# A nanobody against an Mth938-like domain-containing protein

The nanobody in this study covered a surface of an Mth938-like domain-containing protein formed mostly by loops, with helix and strand at its margins. All structures were computed, and every verdict on binding is a prediction drawn from those models rather than a measurement.

Target sequence: MKITHYSFGKIVINGNEYTQDIIVFHDSVFPSWWRKQGHSLCIEDLGEVLKKDVKILVVGTGAYERMQVPQSLIEELKQRGIETFVYETEKAVAVFNQLLAEGKAVAGAFHLTC

Starting nanobody: QVQLVESGGGLVQAGGSLRLSCTASGYSISLFSPAWYRQAPGKERELVAAISTSGKTYYADSVKGRFTISRDNTKNTVSLQMDSLKPEDTAVYYCNAASNNIELGVYGEFWGQGTQVTVSS

A model of the two together, with the target as the first chain:
């Protein structure tokens, strides 16, 4: 699994192009990722992550960081054994690729637009 | 807590210009991604323009080429220069600042009170 391209509104993963928000795992993708509140991430949005043995979550907040990641969510994920890193999406993609290449149990949750 | 105060709204004829200003207090605006939103009566609030923390700018298609967002970190302000105004630009304009920088303890989203812009034909 490798993310080869990200630009505003587009991500390319293993040669497949996606134009909607997405969660990426080491062996699969969850495309068309919809959030209960599109502006703010909550635990209910991360059910697919919680189903897997993920230890690190990298969150891309959009090219202009318009998606909010509340501190309370990060604390809840930590209590569940998941360390969370939050960046604007271009950097989040780079960090995800690096952690994946290091063999980490990482997932990426990416907001592709603003 | 960050506090945002807008100014510069008002009434202007179509084709005219206004400059909105937003002053931040509590934290340096450089720690946030500032933005301007607007809301017309009966419509949802929409993103008009934003600056990433690295300085990259975004504009909604409806304002591209007419509006310019800028920030001045020494004055702790964000501005929206609005040129070639149209009646469709009539709305309440809101300053917004957002950060997800958990490592620095600077996170959250903050809104100004809004400033009315009215463009007459």
């Amino acid at each position: 699994m490798k993310i080869t391209h990200y630009s505003f509104g587009k991500i390319v993963i293993n040669g497949n192009e996606y134009t909607q928000d997405i969660i990426v795992f080491h062996d699969s993708v969850f495309p068309s990722w919809w959030r209960k509140q599109g502006h703010s991430l909550c635990i209910e949005d991360l059910g697919e992550v919680l189903k897997k043995d993920v230890k690190i979550l990298v969150v891309g907040t959009g090219a202009y960081e318009r998606m909010q990641v509340p501190q309370s969510l990060i604390e809840e994920l930590k209590q569940r054994g998941i360390e969370t890193f939050v960046y604007e999406t271009e950097k989040a993609v780079a960090v995800f690729n690096q952690l994946l290449a290091e063999g980490k149990a990482v997932a990426g949750a990416f907001h592709l637009t603003c | 807590q960050v506090q945002l105060v807008e100014s510069g709204g008002g009434l202007v004829q179509a084709g005219g210009s206004l400059r909105l200003s937003c002053t931040a207090s509590g934290y340096s605006i450089s720690l946030f991604s500032p933005a301007w939103y607007r809301q017309a009566p009966g419509k949802e609030r929409e993103l008009v323009a934003a600056i990433s923390t690295s300085g990259k700018t975004y504009y909604a298609d409806s304002v591209k080429g007419r509006f310019t967002i800028s920030r001045d970190n020494t004055k702790n302000t964000v501005s929206l220069q609005m040129d070639s105004l149209k009646p469709e630009d009539t709305a309440v304009y809101y300053c917004n600042a957002a950060s997800n920088n958990i490592e620095l303890g600077v996170y959250g989203e903050f809104w100004g009170q809004g400033t009315q812009v009215t463009v007459s034909s």

Numbering is sequential along each chain and follows no antibody scheme. The covered surface centred on the target loop from Tyr64 to Val69, flanked by Phe8 and Cys114 and by the helix carrying Gln71 and Ile74. Every edit was made in the nanobody, and each variant was built on and compared with the running best, initially the starting design.

## 1. T53L

T53L, in CDR2, left predicted binding about the same and was not kept. Thr53 had hydrogen-bonded to target Glu65, whereas leucine, lacking a hydroxyl, simply rested against it. That side-chain bond seemed dispensable.

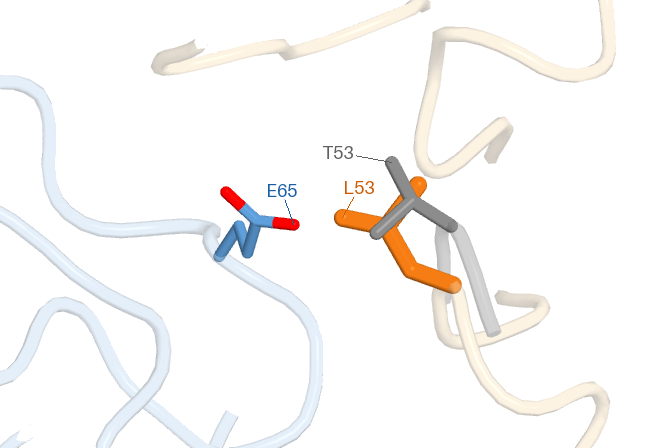
T53L near target Glu65, with the old side chain gray, the new one orange and target residues blue. The close-ups each come from a single predicted structure, whose polar contacts are dashed; the text follows the consensus of the predictions, so the two can differ.

## 2. S52W

S52W made a far poorer predicted binder. The small CDR2 serine had lain against target Tyr64; with tryptophan, the complex could not be modelled reliably. The indole was probably too large for the space.

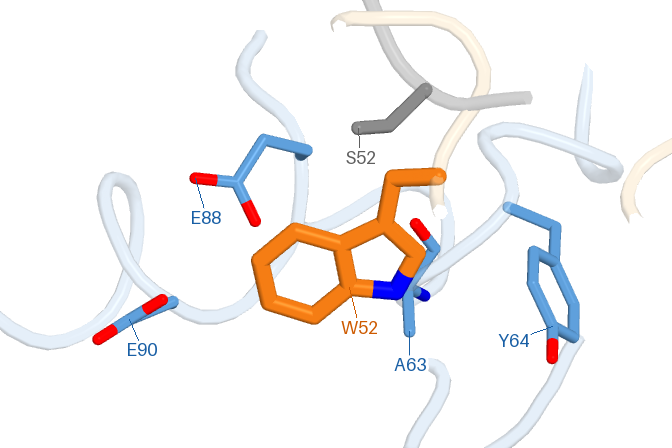
S52W with target Ala63, Tyr64, Glu88 and Glu90.

## 3. S33F

S33F was expected to hurt binding severely. Ser33 in CDR1 had hydrogen-bonded to target Arg66 and the backbone of target Tyr64. Phenylalanine adds bulk and cannot make side-chain hydrogen bonds, which may explain why no dependable arrangement emerged.

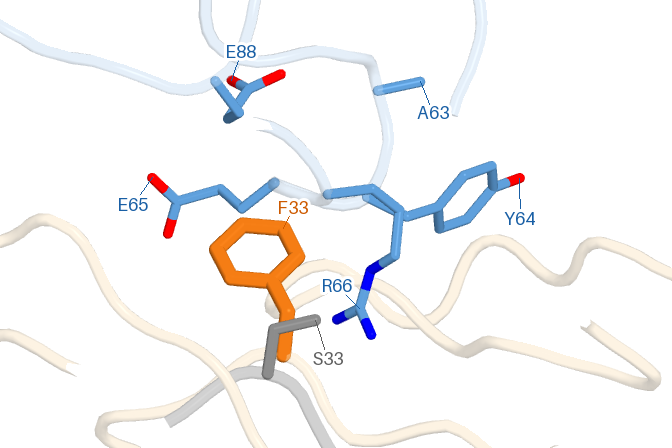
S33F beside target Tyr64, Glu65 and Arg66.

## 4. T57I/Y58A/Y107R

With T57I/Y58A/Y107R, the modelled interaction got much weaker. In CDR2, the Thr57 backbone had bonded to target Tyr64, and Tyr58 had touched target Phe8, Tyr64 and Cys114. Tyr107 in CDR3 had met target Gln71. The variant's placement was uncertain, and although removing two aromatic rings was a plausible cause, no edit could be singled out.

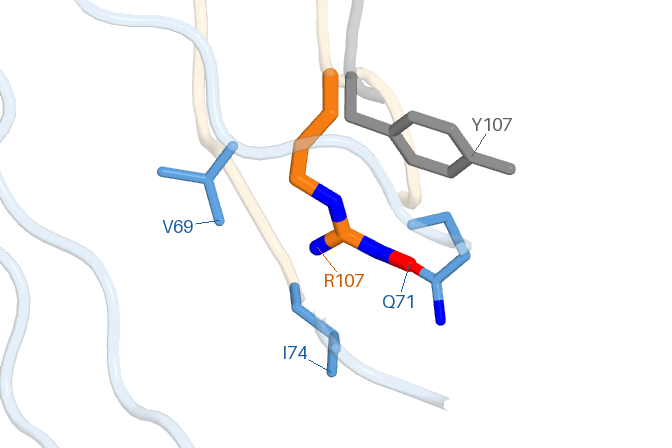
Y107R with target Val69, Gln71 and Ile74.

## 5. E109N

E109N scored level with the running best and was set aside. Glutamate and asparagine both leaned on target Gln68, suggesting that this CDR3 contact did not need a negative charge.

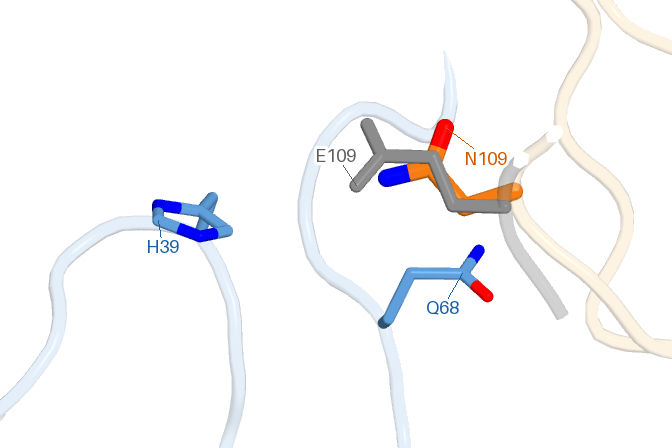
E109N near target His39 and Gln68.

## 6. Y58R

Y58R was predicted to impair binding greatly, and it gave no trustworthy model of the complex. The tyrosine ring had covered target Phe8, Tyr64 and Cys114. A flexible, charged arginine was presumably a poor match for that largely nonpolar patch.

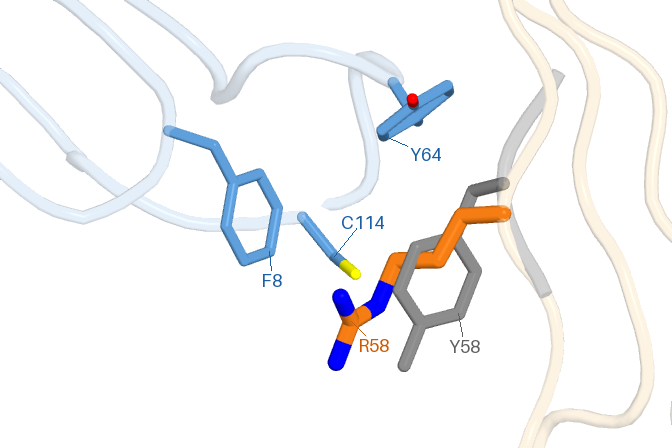
Y58R facing target Phe8, Tyr64 and Cys114.

## 7. S33H

S33H was a poorer predicted binder. Histidine touched target Glu65 and kept the backbone bond to target Arg66, but serine's other hydrogen bonds disappeared. Nanobody Asn100 also lost contact with target Thr61 and its bond to target Met67. Polarity alone apparently could not replace the compact hydroxyl.

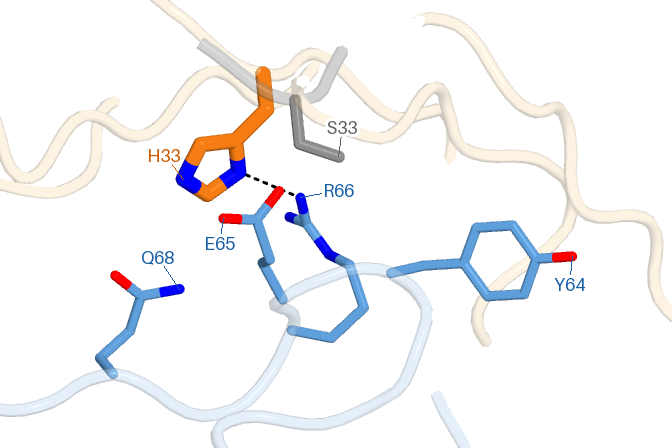
S33H with target Tyr64, Glu65, Arg66 and Gln68.

## 8. A98W

A98W scored far below the running best. Ala98 in CDR3 had only grazed target Glu65, Arg66 and Gln68. With tryptophan the nanobody had no convincing placement, so any gap there was probably too small for the indole.

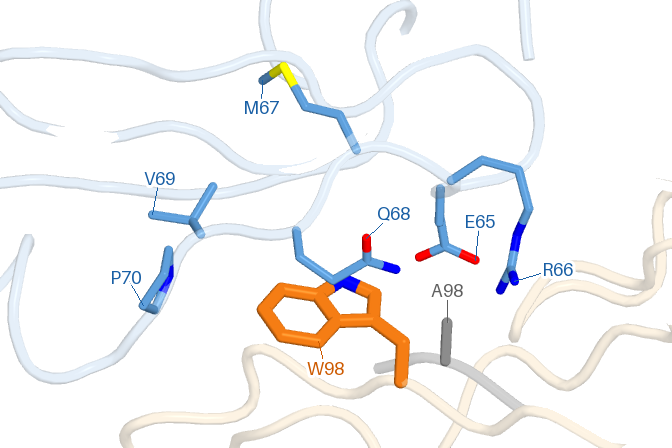
A98W against the target stretch from Glu65 to Pro70.

## 9. G108L

The G108L edit weakened the modelled interaction. Gly108 had brushed target Gln68, while leucine made no lasting contact. Nanobody Asn100 lost its bonds to the backbone of target Met67 and Val69, and nanobody Ile102 left target Ile74. Glycine may have allowed a CDR3 shape that leucine disfavored.

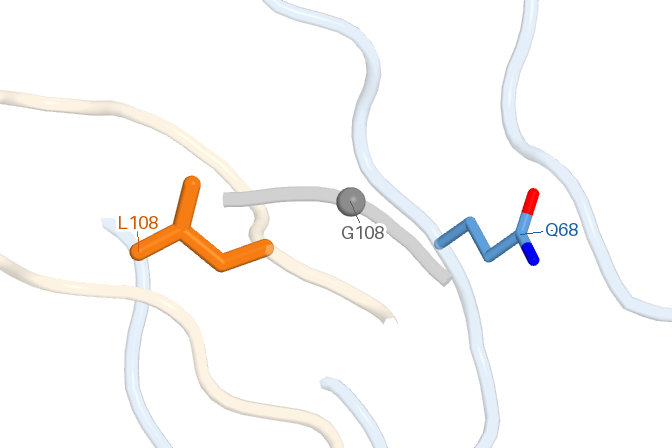
G108L near target Gln68.

## 10. S33R

S33R was expected to hurt binding. Arginine bonded to the backbone of target Glu65 but brought its positive charge close to target Arg66. Despite some new bonds elsewhere, nanobody Ala50 and Thr57 lost contact with target Tyr64. Repulsion may have contributed, but added size was what all three replacements of Ser33 shared.

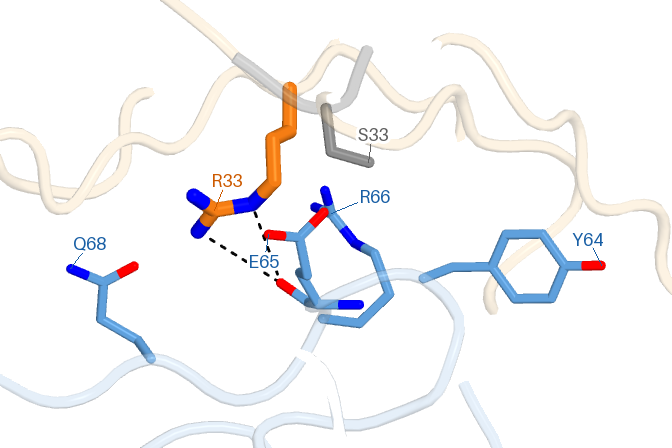
S33R among target Tyr64, Glu65, Arg66 and Gln68.

## 11. I102Y

I102Y was a better predicted binder and became the running best. Like isoleucine, this CDR3 tyrosine lay against target Ile74, but it also hydrogen-bonded to the backbone of target Val69. The site appeared to reward a residue combining nonpolar surface with a polar anchor.

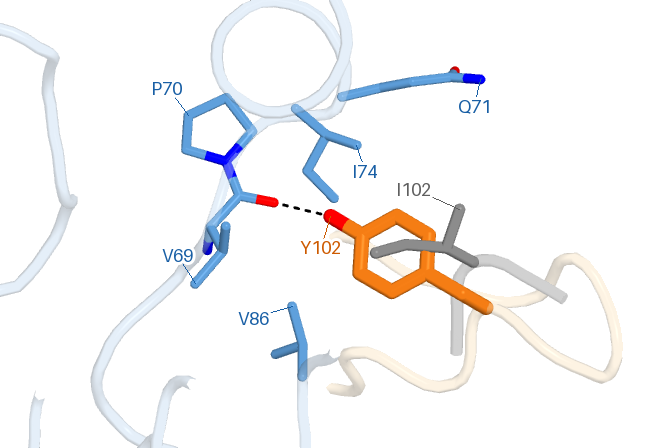
I102Y with target Val69, Pro70, Gln71, Ile74 and Val86.

## 12. P34D

P34D was predicted to improve binding and was carried forward. Both proline and aspartate at this CDR1 position only skimmed target Arg66, so direct contact did not explain the gain. The effect may have been indirect: nanobody Ser33 now touched target Glu65, Tyr37 bonded to target Arg66, and Lys56 bonded to the backbone of target Ala63.

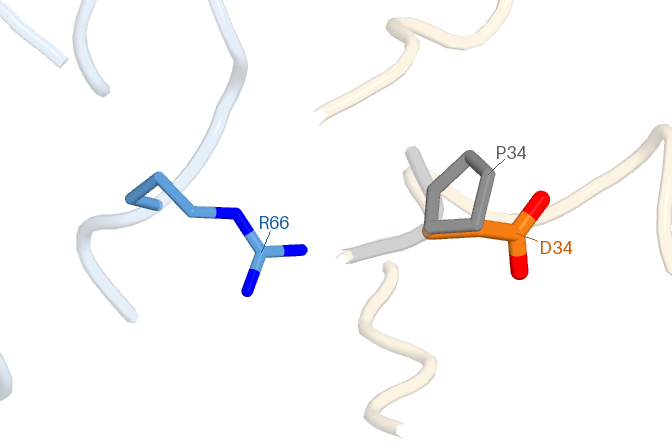
P34D near target Arg66.

## 13. D34P/S54E/A98V

D34P/S54E/A98V made no appreciable difference to the modelled interaction, and the running best stood. Val98 reached target Gln68, and nanobody Glu103 formed a salt bridge with target Lys91. However, Glu54 in CDR2, replacing a serine with no regular contact, approached the like-charged target Glu88. Pro34 remained peripheral, and nanobody Ser33 and Tyr37 each lost a bond to target Arg66. Gains and losses may have cancelled.

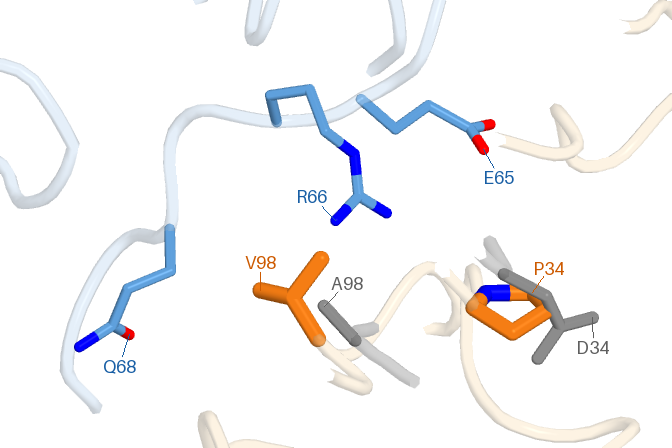
A98V and D34P with target Glu65, Arg66 and Gln68.

## 14. S52R/A98E/E109D

S52R/A98E/E109D scored far below the running best, with no reliable complex to inspect. The edits put a long cation beside target Tyr64, added an acid near target Arg66 and Gln68, and shortened the acid that had touched Gln68. Crowding at position 52 would echo S52W, but the causes could not be separated.

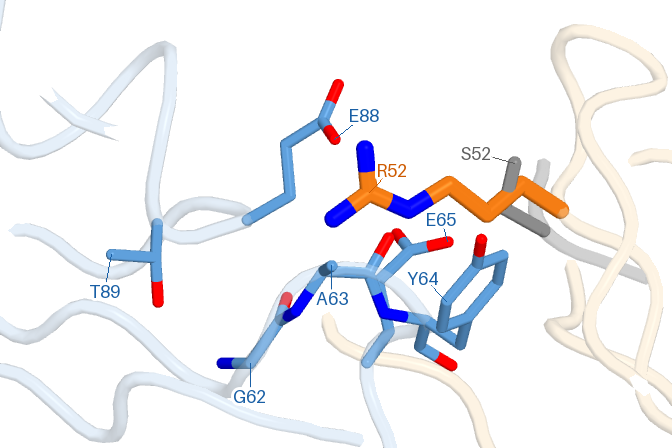
S52R, with the variant laid onto the earlier design's pose, near target Ala63, Tyr64, Glu65 and Glu88.

## 15. S52N/T53K/N96D

S52N/T53K/N96D was predicted to impair binding. Yet Asn52 added a bond to the backbone of target Ala63, while Lys53 and CDR3 Asp96 replaced hydrogen bonds with salt bridges to target Glu65 and Arg66, respectively. Meanwhile, nanobody Ser33 lost bonds to target Tyr64 and Arg66, and Lys56 to target Ala63. The new charge pairs may not have repaid the cost of shedding water and rearranging their neighbors.

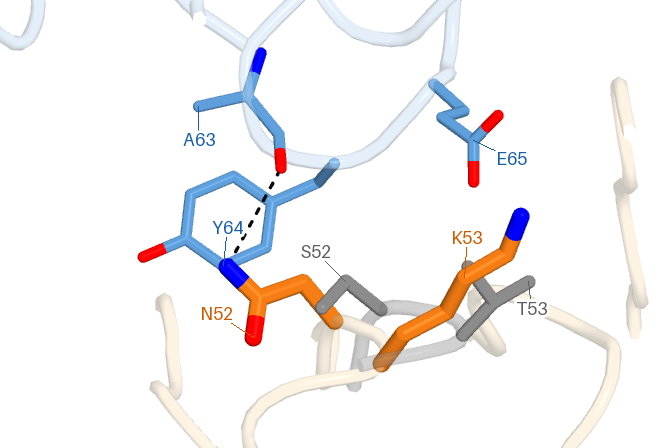
S52N and T53K with target Ala63, Tyr64 and Glu65.

## 16. D34P/S52G/A98I

With D34P/S52G/A98I, the modelled interaction got stronger, and this variant became the running best. Ile98 pressed against target Arg66 and Gln68, which alanine had hardly reached. Gly52 drew back from target Tyr64, and the restored Pro34 stayed peripheral. Nanobody Tyr102 and Tyr107 gained contact with target Val69 and Ile74, respectively, although Tyr37 lost its bond to target Arg66. Filling one gap while easing a tight spot could explain the gain, but no edit was tested alone.

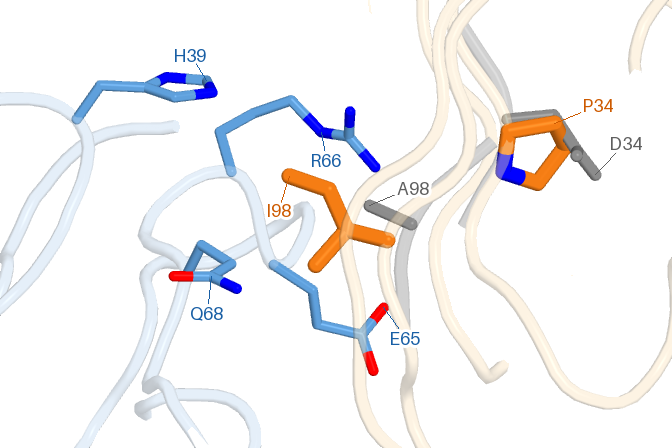
A98I and D34P with target His39, Glu65, Arg66 and Gln68.

## 17. P34Q/Y58K/N96Q

P34Q/Y58K/N96Q was a much poorer predicted binder and was dropped. Each new residue kept its predecessor's partners: target Arg66 for Gln34 and Gln96, and target Phe8, Tyr64 and Cys114 for Lys58. However, framework Leu47 lost target Arg66 and Cys114, and nanobody Ile98 lost target Gln68. Removal of the Tyr58 ring was a likely contributor, given Y58R, though it was not isolated here.

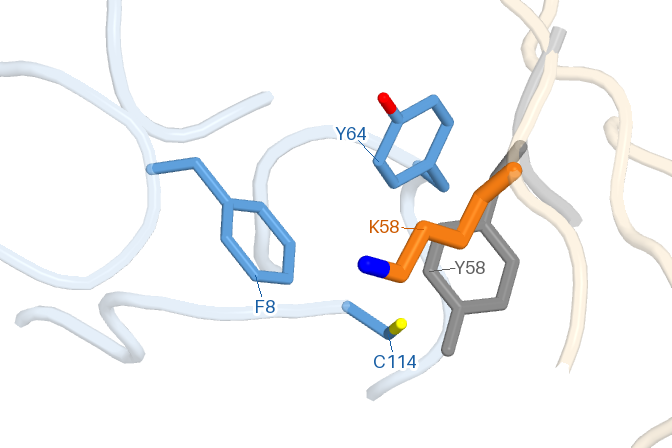
Y58K facing target Phe8, Tyr64 and Cys114.

## What the target favored

Variant 16 was the overall best, differing from the start by S52G/A98I/I102Y. It was a far better predicted binder than the starting nanobody, and its interface was modelled with confidence.

Final nanobody: QVQLVESGGGLVQAGGSLRLSCTASGYSISLFSPAWYRQAPGKERELVAAIGTSGKTYYADSVKGRFTISRDNTKNTVSLQMDSLKPEDTAVYYCNAISNNYELGVYGEFWGQGTQVTVSS

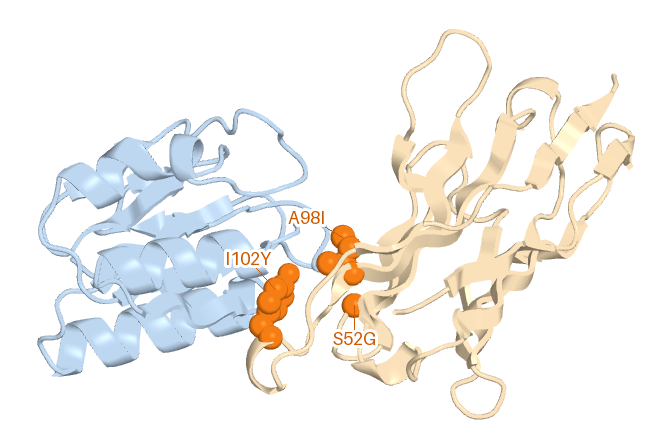
The final complex, with the target pale blue, the nanobody pale orange and side chains that differ from the start as orange spheres.

The predictions favored a close fit around the target's Tyr64–Val69 loop. On the nanobody, that meant a small polar Ser33 beside target Glu65 and Arg66, and a very small residue at 52. Target Arg66 was also held by a hydrogen bond from Asn96 and by contact with Leu47 and a medium-sized aliphatic residue, Ile98. The support for Gly52 and Ile98 came only from their use in combination.

Tyrosines suited the flanks: nanobody Tyr58 over target Phe8, Tyr64 and Cys114, Tyr102 bonding to the backbone of target Val69, and Tyr107 against target Gln71 and Ile74. Nanobody positions 53 and 109 each tolerated a substitution.

The models argued against enlarging nanobody Ser33, putting tryptophan at 52 or 98, replacing Gly108 with leucine, or exchanging Tyr58 for a cation. Added salt bridges did not by themselves signal stronger predicted binding.